The target is an HTH HARE-type domain-containing protein from Deinococcus.

Target sequence: MKHAWQYVLKAAKTLHAQGQATFSPQQIVEVALGLGWAGKPQTVQHHVCNQMRADISNAPYPYLDYLGSATYRLNEEGKRAAEGL

Starting binder, a 94-residue minibinder: QNKFKYEKNVKSFKDLFLQATRFSWPLLRTIGVDDDDKIYDAVKDIVDALLNFDEKKLKKILKKFDLSEEQKEEAIEIFRKNVEYVKEQKKRLQ

Folding the sequences together gives this model.
Amino acid sequence: MKHAWQYVLKAAKTLHAQGQATFSPQQIVEVALGLGWAGKPQTVQHHVCNQMRADISNAPYPYLDYLGSATYRLNEEGKRAAEGL
Amino acid sequence: QNKFKYEKNVKSFKDLFLQATRFSWPLLRTIGVDDDDKIYDAVKDIVDALLNFDEKKLKKILKKFDLSEEQKEEAIEIFRKNVEYVKEQKKRLQ
Repeated sequence: MKHAWQYVLKAAKTLHAQGQATFSPQQIVEVALGLGWAGKPQTVQHHVCNQMRADISNAPYPYLDYLGSATYRLNEEGKRAAEGL
Repeated sequence: QNKFKYEKNVKSFKDLFLQATRFSWPLLRTIGVDDDDKIYDAVKDIVDALLNFDEKKLKKILKKFDLSEEQKEEAIEIFRKNVEYVKEQKKRLQ
């Protein structure tokens, strides 16, 4: 895996396999670090909160639904994108 | 690759700033930068360059990356299109 959005998707799959259908940005960052993300935690957090929210116009990786109160989930496009990882 | 979508009419200068941020991220990805930390670190400066129509500042930012002349030319072309959009939106909002 190379890009931050891939680490976010893999982290979300990891949390889902552990029984969590939803997650916070901080939980994604923590799991992404454990998966070997070598960059800044802030880069991953920025992707969750900005680059990957499907409700934000022109988000380049719209793989997450924002549910309010710092709560996110993989949407259907995100589940499909994660299958290639 | 990336398809740049321009919001037809932003509703405020705050929304224009947000659009500029979103344009500035895919600029570097499109020309072949794969290091997301380096893109993240540069985005604020690219947004500043864009909102001030400062191509000279963009060129200085690009020196931080190991880019071919073709990659630099593509980045400048994308930046110029983004500047035209920002100019039009600033004019419409005035």

All structures and binding effects described here are computed predictions, and none has been measured.

## Variant 1: T21S

Our calculations indicate that T21S favors complex formation with the target. T21, in the binder's first helix, has no consistent contact with the target. Serine keeps the hydroxyl, drops the methyl group and just brushes target N50 and Q51, while nearby binder F23 gains a contact with target N58. The smaller side chain may let the helix settle more comfortably, though such light contacts make that a tentative reading. T21S is carried forward, and this design becomes the current lead.

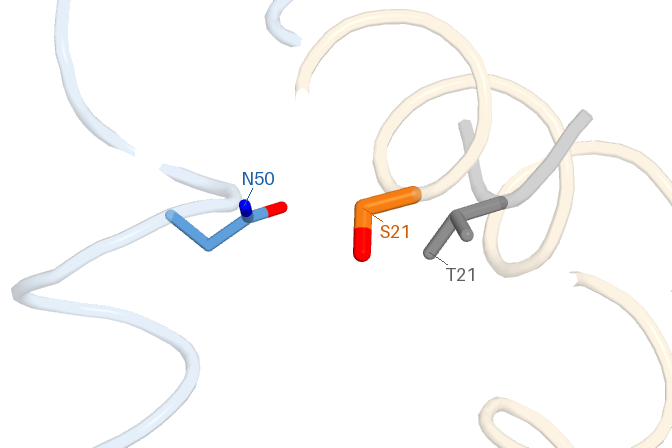
T21S beside target N50, with the old side chain in gray, the new one in orange and target residues in blue. Each close-up shows one of several predicted models, with close polar atoms joined by dashes; some don't hold up in repeat predictions, and the text doesn't count them.

## Variant 2: Q19E

Here's the deal with Q19E: it is predicted to bind the target worse than the current lead. In that design, Q19 of the first helix only grazes the target loop at I56, S57 and N58. Glutamate stays in faint contact with S57 and N58 and loses I56. A charged group is costly to pull out of water, and in this pose it forms no hydrogen bonds with the target that might repay the cost. The edit is set aside.

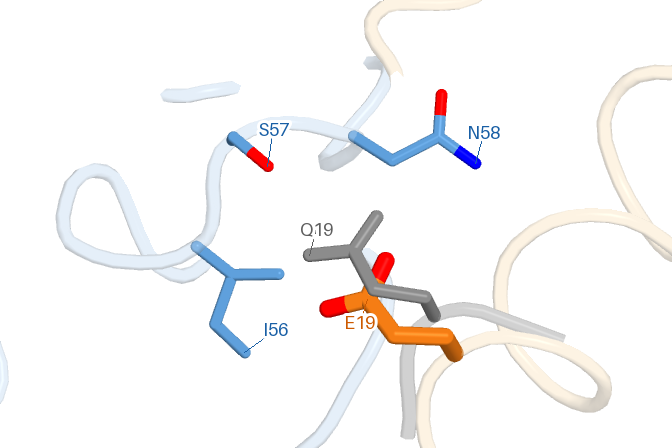
Q19E with target I56, S57 and N58.

## Variant 3: R29K

R29K likely makes for a looser binder than the current lead. R29, further along the first helix, hydrogen bonds to target H3 and Y61 and rests against H3. Lysine keeps the positive charge but lacks arginine's broad, flat guanidinium group, and it only skims those residues. Binder F23 also loses its contact with target N58, while binder D36 gains one with target H47. Since contacts shift across the interface, the penalty may reflect how this design sits as much as the loss of arginine's own bonds. R29 stays.

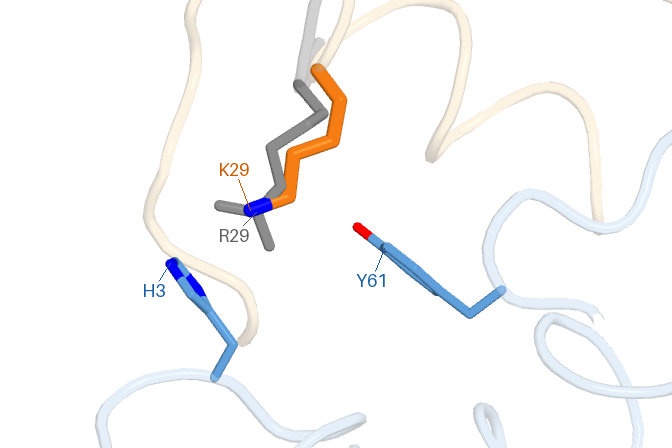
R29K with target H3 and Y61.

## Variant 4: R22A

For R22A, the predicted effect on binding is favorable. This first-helix arginine looks useful, hydrogen bonding to the backbone of target N50 and lying against N50, I56 and N58. Yet alanine keeps the N58 contact, and the binder's own backbone now supplies a hydrogen bond to N50.

The backbone of binder L18 also bonds to target N50, the backbone of binder S21 to target Q51, and binder D36 to target H3. All these new backbone bonds suggest that removing a long side chain lets the helix approach more closely. R22A joins the current lead.

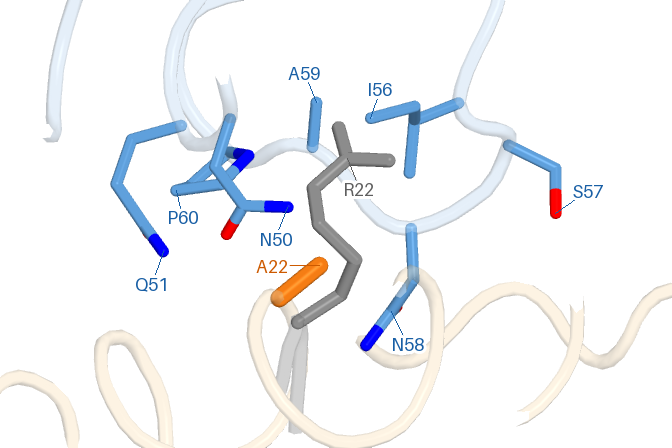
R22A with target N50, Q51 and the loop from I56 to P60.

## Variant 5: F4Y

F4Y comes out as affinity-neutral in the modelled complex. F4, in the loop at the binder's N-terminus, leans on target N58. Tyrosine adds a hydroxyl to the ring and no longer holds that contact, while binder S21 gains a hydrogen bond to target N50. Either these changes offset each other or neither matters much. The current lead keeps F4.

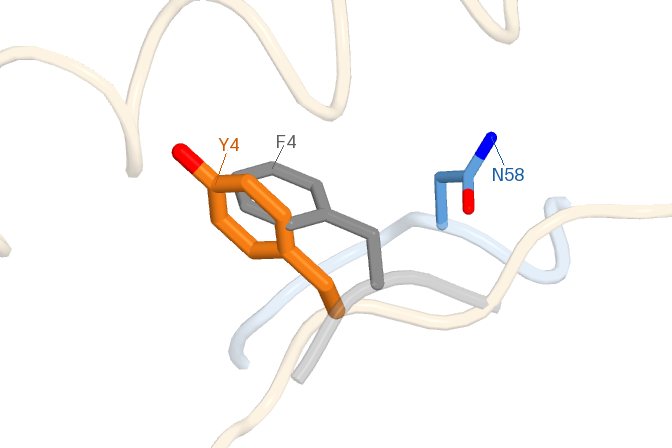
F4Y beside target N58.

## Variant 6: D37A

The calculations indicate that D37A strongly disfavors complex formation. D37, in the binder's second helix, nestles against target G39 and K40 and hydrogen bonds to the K40 backbone and to T43. A short carboxylate is well suited to accepting bonds from a backbone NH and a neighboring hydroxyl.

Alanine can do neither, and it is left touching target W37. Binder D36 loses its hydrogen bond to target H3 as well. New bonds appear from binder E7, Q19 and D34 to target S57, N58 and H3, respectively, but they do not make up the difference. D37 looks like an anchor, and it stays.

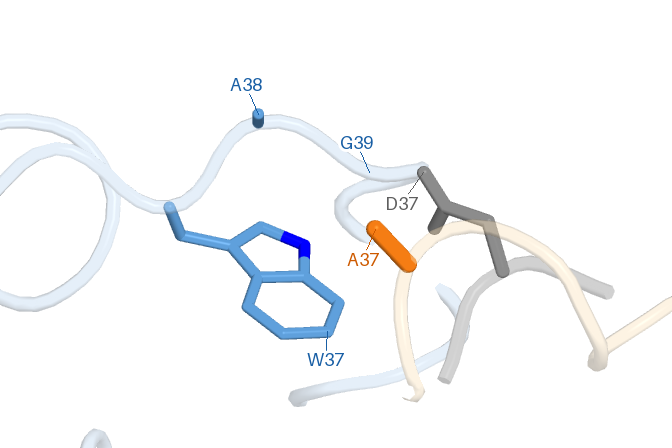
D37A with target W37, A38 and G39, showing the previous binder superimposed on the new pose.

## Variant 7: P26Y and D37M

With P26Y and D37M together, the deal is that predicted binding is far worse than for the current lead. Beforehand, P26 in the first helix lightly touches target Q51, N58 and P60, and D37 holds its site at target G39, K40 and T43. The variant cannot be placed reliably on the target, so there are no new contacts to read.

Methionine, like alanine, cannot reproduce aspartate's hydrogen bonds, which makes D37M a plausible cause. A bulky tyrosine at 26 could also contribute, and this pair cannot separate the effects. Neither edit is kept.

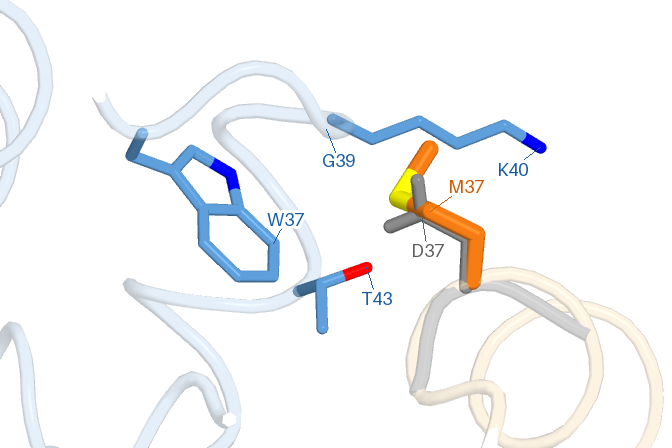
D37M with target W37, G39, K40 and T43, showing the variant superimposed on the earlier design's pose.

## Variant 8: Y40V

Relative to the current lead, Y40V is expected to give a looser binder. The ring of Y40, in the second helix, lies across target Q42, T43 and H46. Valine still touches T43 and H46 but no longer reaches Q42.

Although binder D36 gains a contact with target H47, the first helix loses some of its hold: the backbone bonds from binder S21 and A22 to target Q51 and N50 disappear, as does the contact between A22 and target N58. The broad aromatic side chain may therefore both cover the target helix and help position the binder. Y40 stays.

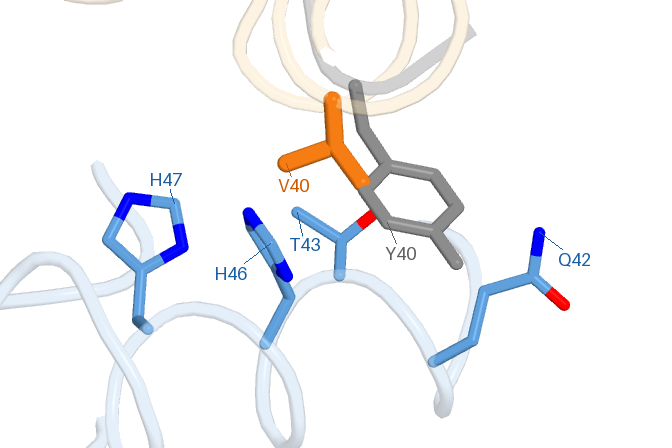
Y40V with target Q42, T43, H46 and H47.

## Variant 9: F23M

For F23M, the computed effect on binding is strongly favorable. Both phenylalanine and methionine at this first-helix position sit against target N58, so the direct contact does not explain such a large gain.

The differences lie around it. Binder K8 now touches target S57, binder Q19 hydrogen bonds to target N58, and binder S21 bonds to target N50, while binder W25 gives up a contact with target Y61. A flexible methionine may accommodate the target loop better than a rigid ring does, allowing its neighbors to engage. F23M goes into the current lead.

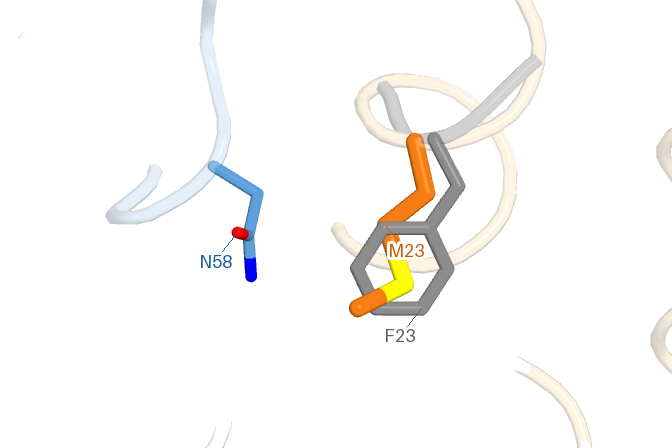
F23M beside target N58.

## Variant 10: Y6K

In the modelled complex, Y6K is an affinity-neutral edit. Position 6 lies in the binder's N-terminal loop, and neither tyrosine nor lysine makes lasting contact with the target.

Other contacts reshuffle. Binder Q19 trades a hydrogen bond to target S57 for simple contact, and binder Y85 bonds to target N58. Binder K5 loses its backbone bond to N58, and binder K8 leaves S57. None of this adds up to a clear change, so Y6 is retained.

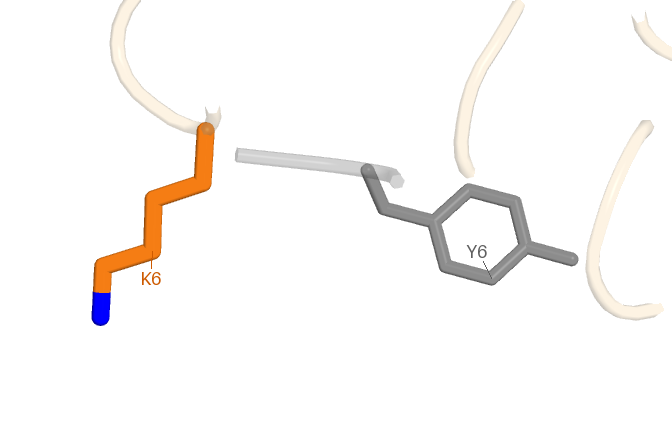
Y6K, showing the previous binder superimposed on the new pose, with no target residue near enough to draw.

## Variant 11: Q19E and P26K

Our calculations indicate that Q19E and P26K together favor complex formation. In the current lead, Q19 already hydrogen bonds to target S57 and N58, including the N58 backbone. E19 keeps these partners, adds the S57 backbone and rests against I56 and S57. Where P26 only brushed target Q51 and P60, K26 extends along N58 and P60 and hydrogen bonds to the N58 backbone.

Binder K8 gains a bond to the target D55 backbone, and binder D36 touches target H47. Binder S21 switches its hydrogen bond from target N50 to Q51, and the backbones of binder L18 and A22 release N50.

Q19E alone was unfavorable in an earlier design, where it made only faint contact. Here its carboxylate has hydrogen-bond donors to satisfy it, which may account for the difference. Still, the gain could come from K26, from E19 in its new setting, or from both. The pair is carried forward as the current lead.

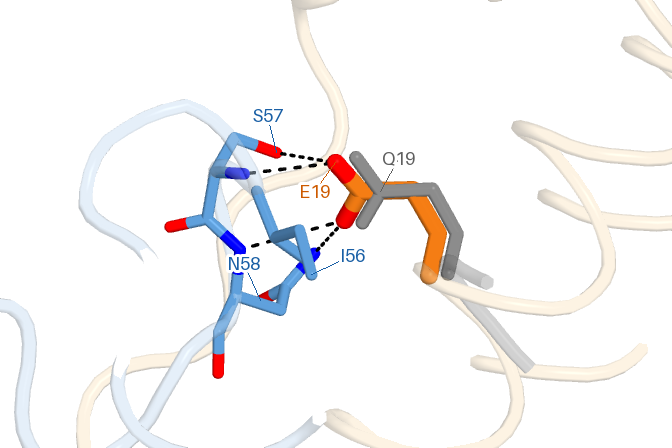
Q19E with target I56, S57 and N58.

## Variant 12: Q1H

The story with Q1H is that it is predicted to bind about as well as the current lead. Q1, at the very tip of the binder's N-terminal loop, has only a glancing contact with target P60, and histidine has no regular partner. Chain ends tend to be mobile, so this one probably contributes little with either side chain. The edit is not adopted.

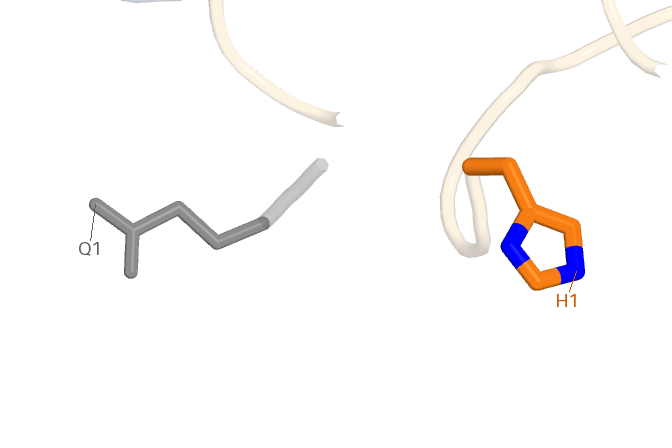
Q1H, showing the previous binder superimposed on the new pose, with no target residue within drawing range.

## Variant 13: R29A

R29A likely leaves the binder neither tighter nor looser than the current lead. By now, R29 hydrogen bonds to target Y61 but no longer engages H3. Alanine loses that bond and just skims Y61, while binder K5 picks up a contact with target S57.

The Y61 bond thus appears dispensable. The earlier penalty for lysine came in a design where arginine also held H3, so this position's importance may depend on its setting. The current lead is unchanged.

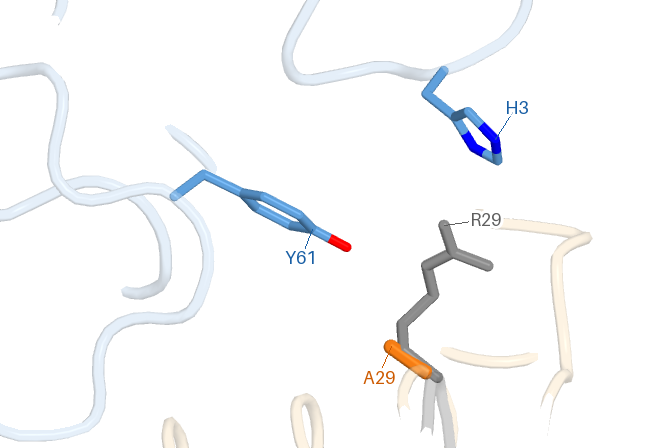
R29A with target H3 and Y61.

## Variant 14: W25M

For W25M, the predicted effect on binding is unfavorable. W25, in the first helix, spreads its indole ring over target H46, H47, Q51 and P60 and hydrogen bonds to Y61. Methionine retains only H46 and Q51, having neither the flat surface nor the ring NH.

Binder L18 also loses target I56, and binder S21 loses its bond to target Q51. Binder K26 shifts its hydrogen bond off the target N58 backbone, though it still bonds to that residue. New interactions of binder K5 with target S57 and binder R29 with target H47 do not compensate. This patch seems to need tryptophan's breadth, and W25 stays.

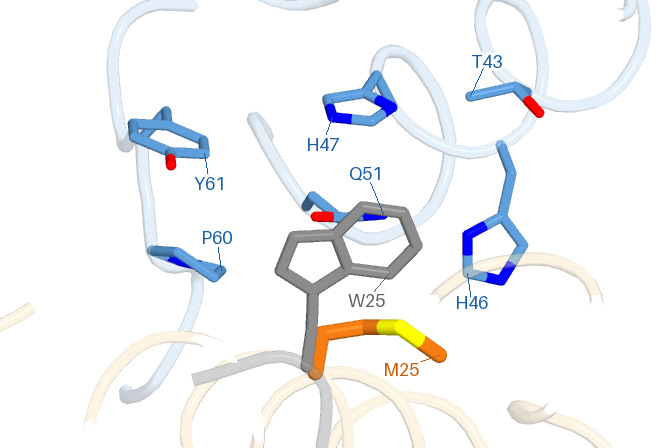
W25M with target T43, H46, H47, Q51, P60 and Y61.

## Variant 15: R29E

R29E is modelled as affinity-neutral for the complex, despite reversing the charge. Like arginine, glutamate hydrogen bonds to target Y61, which makes sense because a tyrosine hydroxyl can either donate or accept. It also lies against Y61, and binder K5 again gains a contact with target S57. Together with the alanine result, this suggests that the current lead is fairly indifferent to charge and size here. R29 remains.

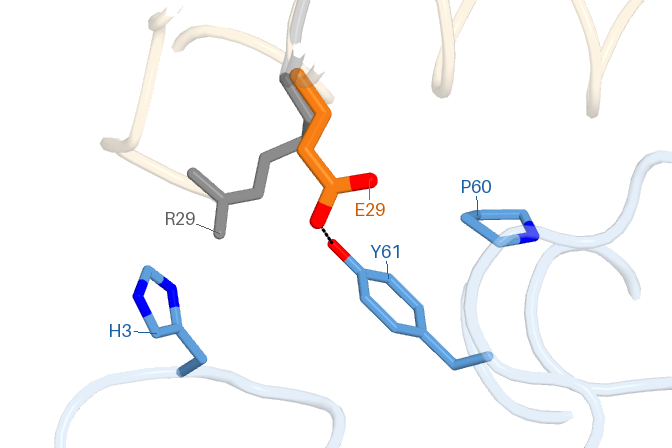
R29E with target H3, P60 and Y61.

## Variant 16: K26D and D36N

The calculations indicate that combining K26D and D36N strongly disfavors complex formation. In the current lead, K26 reaches target N58 and P60 and bonds to the N58 backbone. D36, in the second helix, hydrogen bonds to target H3 and the A4 backbone and sits against H3 and H47.

No dependable bound arrangement emerges for the variant, so any explanation rests on chemistry. Aspartate at 26 is short and cannot donate a bond to a backbone carbonyl as lysine can. Asparagine at 36 keeps the shape but loses the charge, making it a weaker acceptor. Either edit or both could be responsible, and neither is kept.

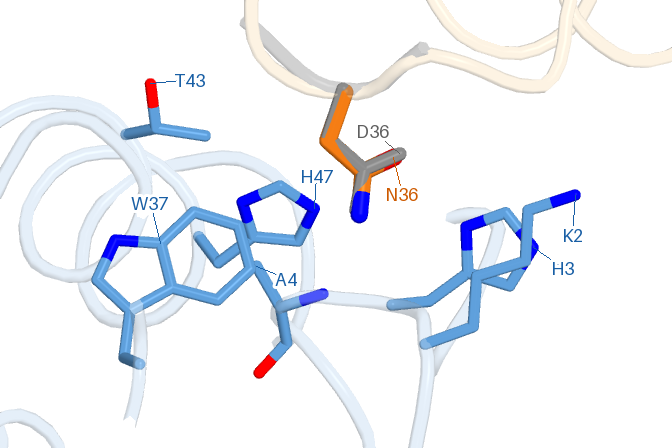
D36N with target K2, H3, A4, W37, T43 and H47, showing the variant superimposed on the earlier design's pose.

## Variant 17: A22E and D41A

Here's the deal with A22E plus D41A: the pair is predicted to bind far worse than the current lead. A22 touches only target N58, whereas glutamate pushes in among N50, Q51, I56, N58, A59 and P60 and hydrogen bonds to Q51. In the second helix, D41 forms a salt bridge with target K40, and alanine leaves that position without a partner. Binder K5 and K8 also lose their hold on the target loop at D55, S57 and N58.

More contact at 22 need not help, since a carboxylate may be crowded and poorly solvated there. That would fit the earlier gain from trimming arginine to alanine, but the lost salt bridge could matter too, and the edits are not tested separately. Both are dropped.

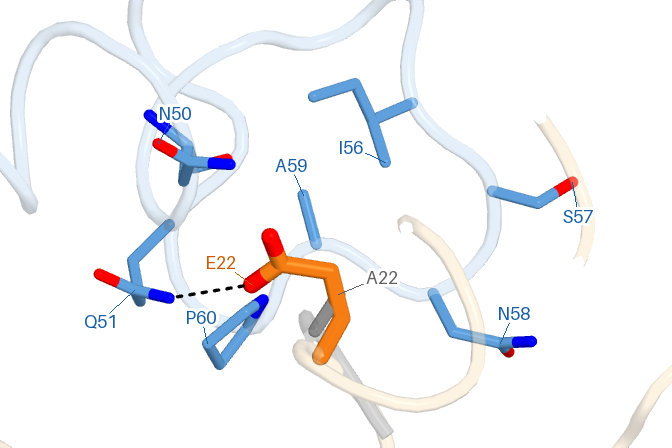
A22E with target N50, Q51 and the loop from I56 to P60.

## The best design and what the target wants

The best design is variant 11, which carries Q19E, T21S, R22A, F23M and P26K. It is predicted to bind far better than the starting design, and its interface is modelled with confidence.

Final sequence: QNKFKYEKNVKSFKDLFLEASAMSWKLLRTIGVDDDDKIYDAVKDIVDALLNFDEKKLKKILKKFDLSEEQKEEAIEIFRKNVEYVKEQKKRLQ

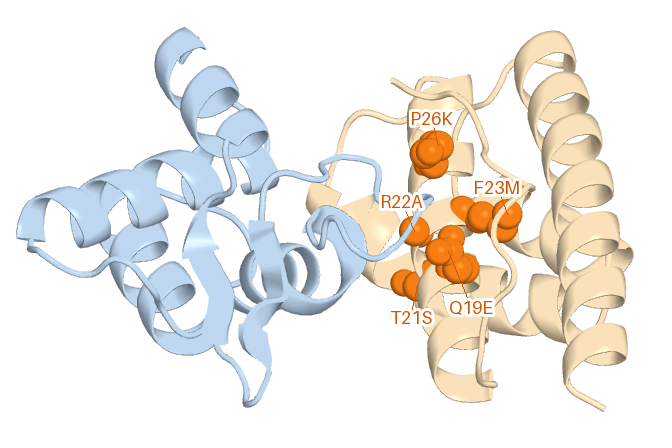
The whole final complex, with the target in pale blue, the binder in pale orange and side chains that differ from the start as orange spheres.

The predictions favor a first helix that fits closely against target N50, Q51 and the I56 to P60 loop. That means small side chains at binder positions 21 and 22 and a flexible methionine at 23. E19 and K26 are favored as a pair that hydrogen bonds to the loop, although glutamate at 19 is not helpful in every setting. Binder K5, K8 and L18 add supporting contacts along this loop.

Large aromatics are favored on either side of target H46: binder W25 extends to H47, Q51, P60 and Y61, and binder Y40 covers Q42 and T43. The second helix also presents an acidic face. Binder D37, bonded to the target K40 backbone and T43, has the clearest support. Binder D36 at target H3 and A4 and binder D41 at target K40 are worth preserving, though each is changed only alongside another edit.

Binder positions 1, 4 and 6 tolerate the edits tried, and position 29 accepts alanine or glutamate in the final setting, despite the earlier penalty for lysine. What the predictions argue against is putting a nonpolar residue at 37, shrinking the aromatics at 25 or 40, or placing a long, charged side chain at 22.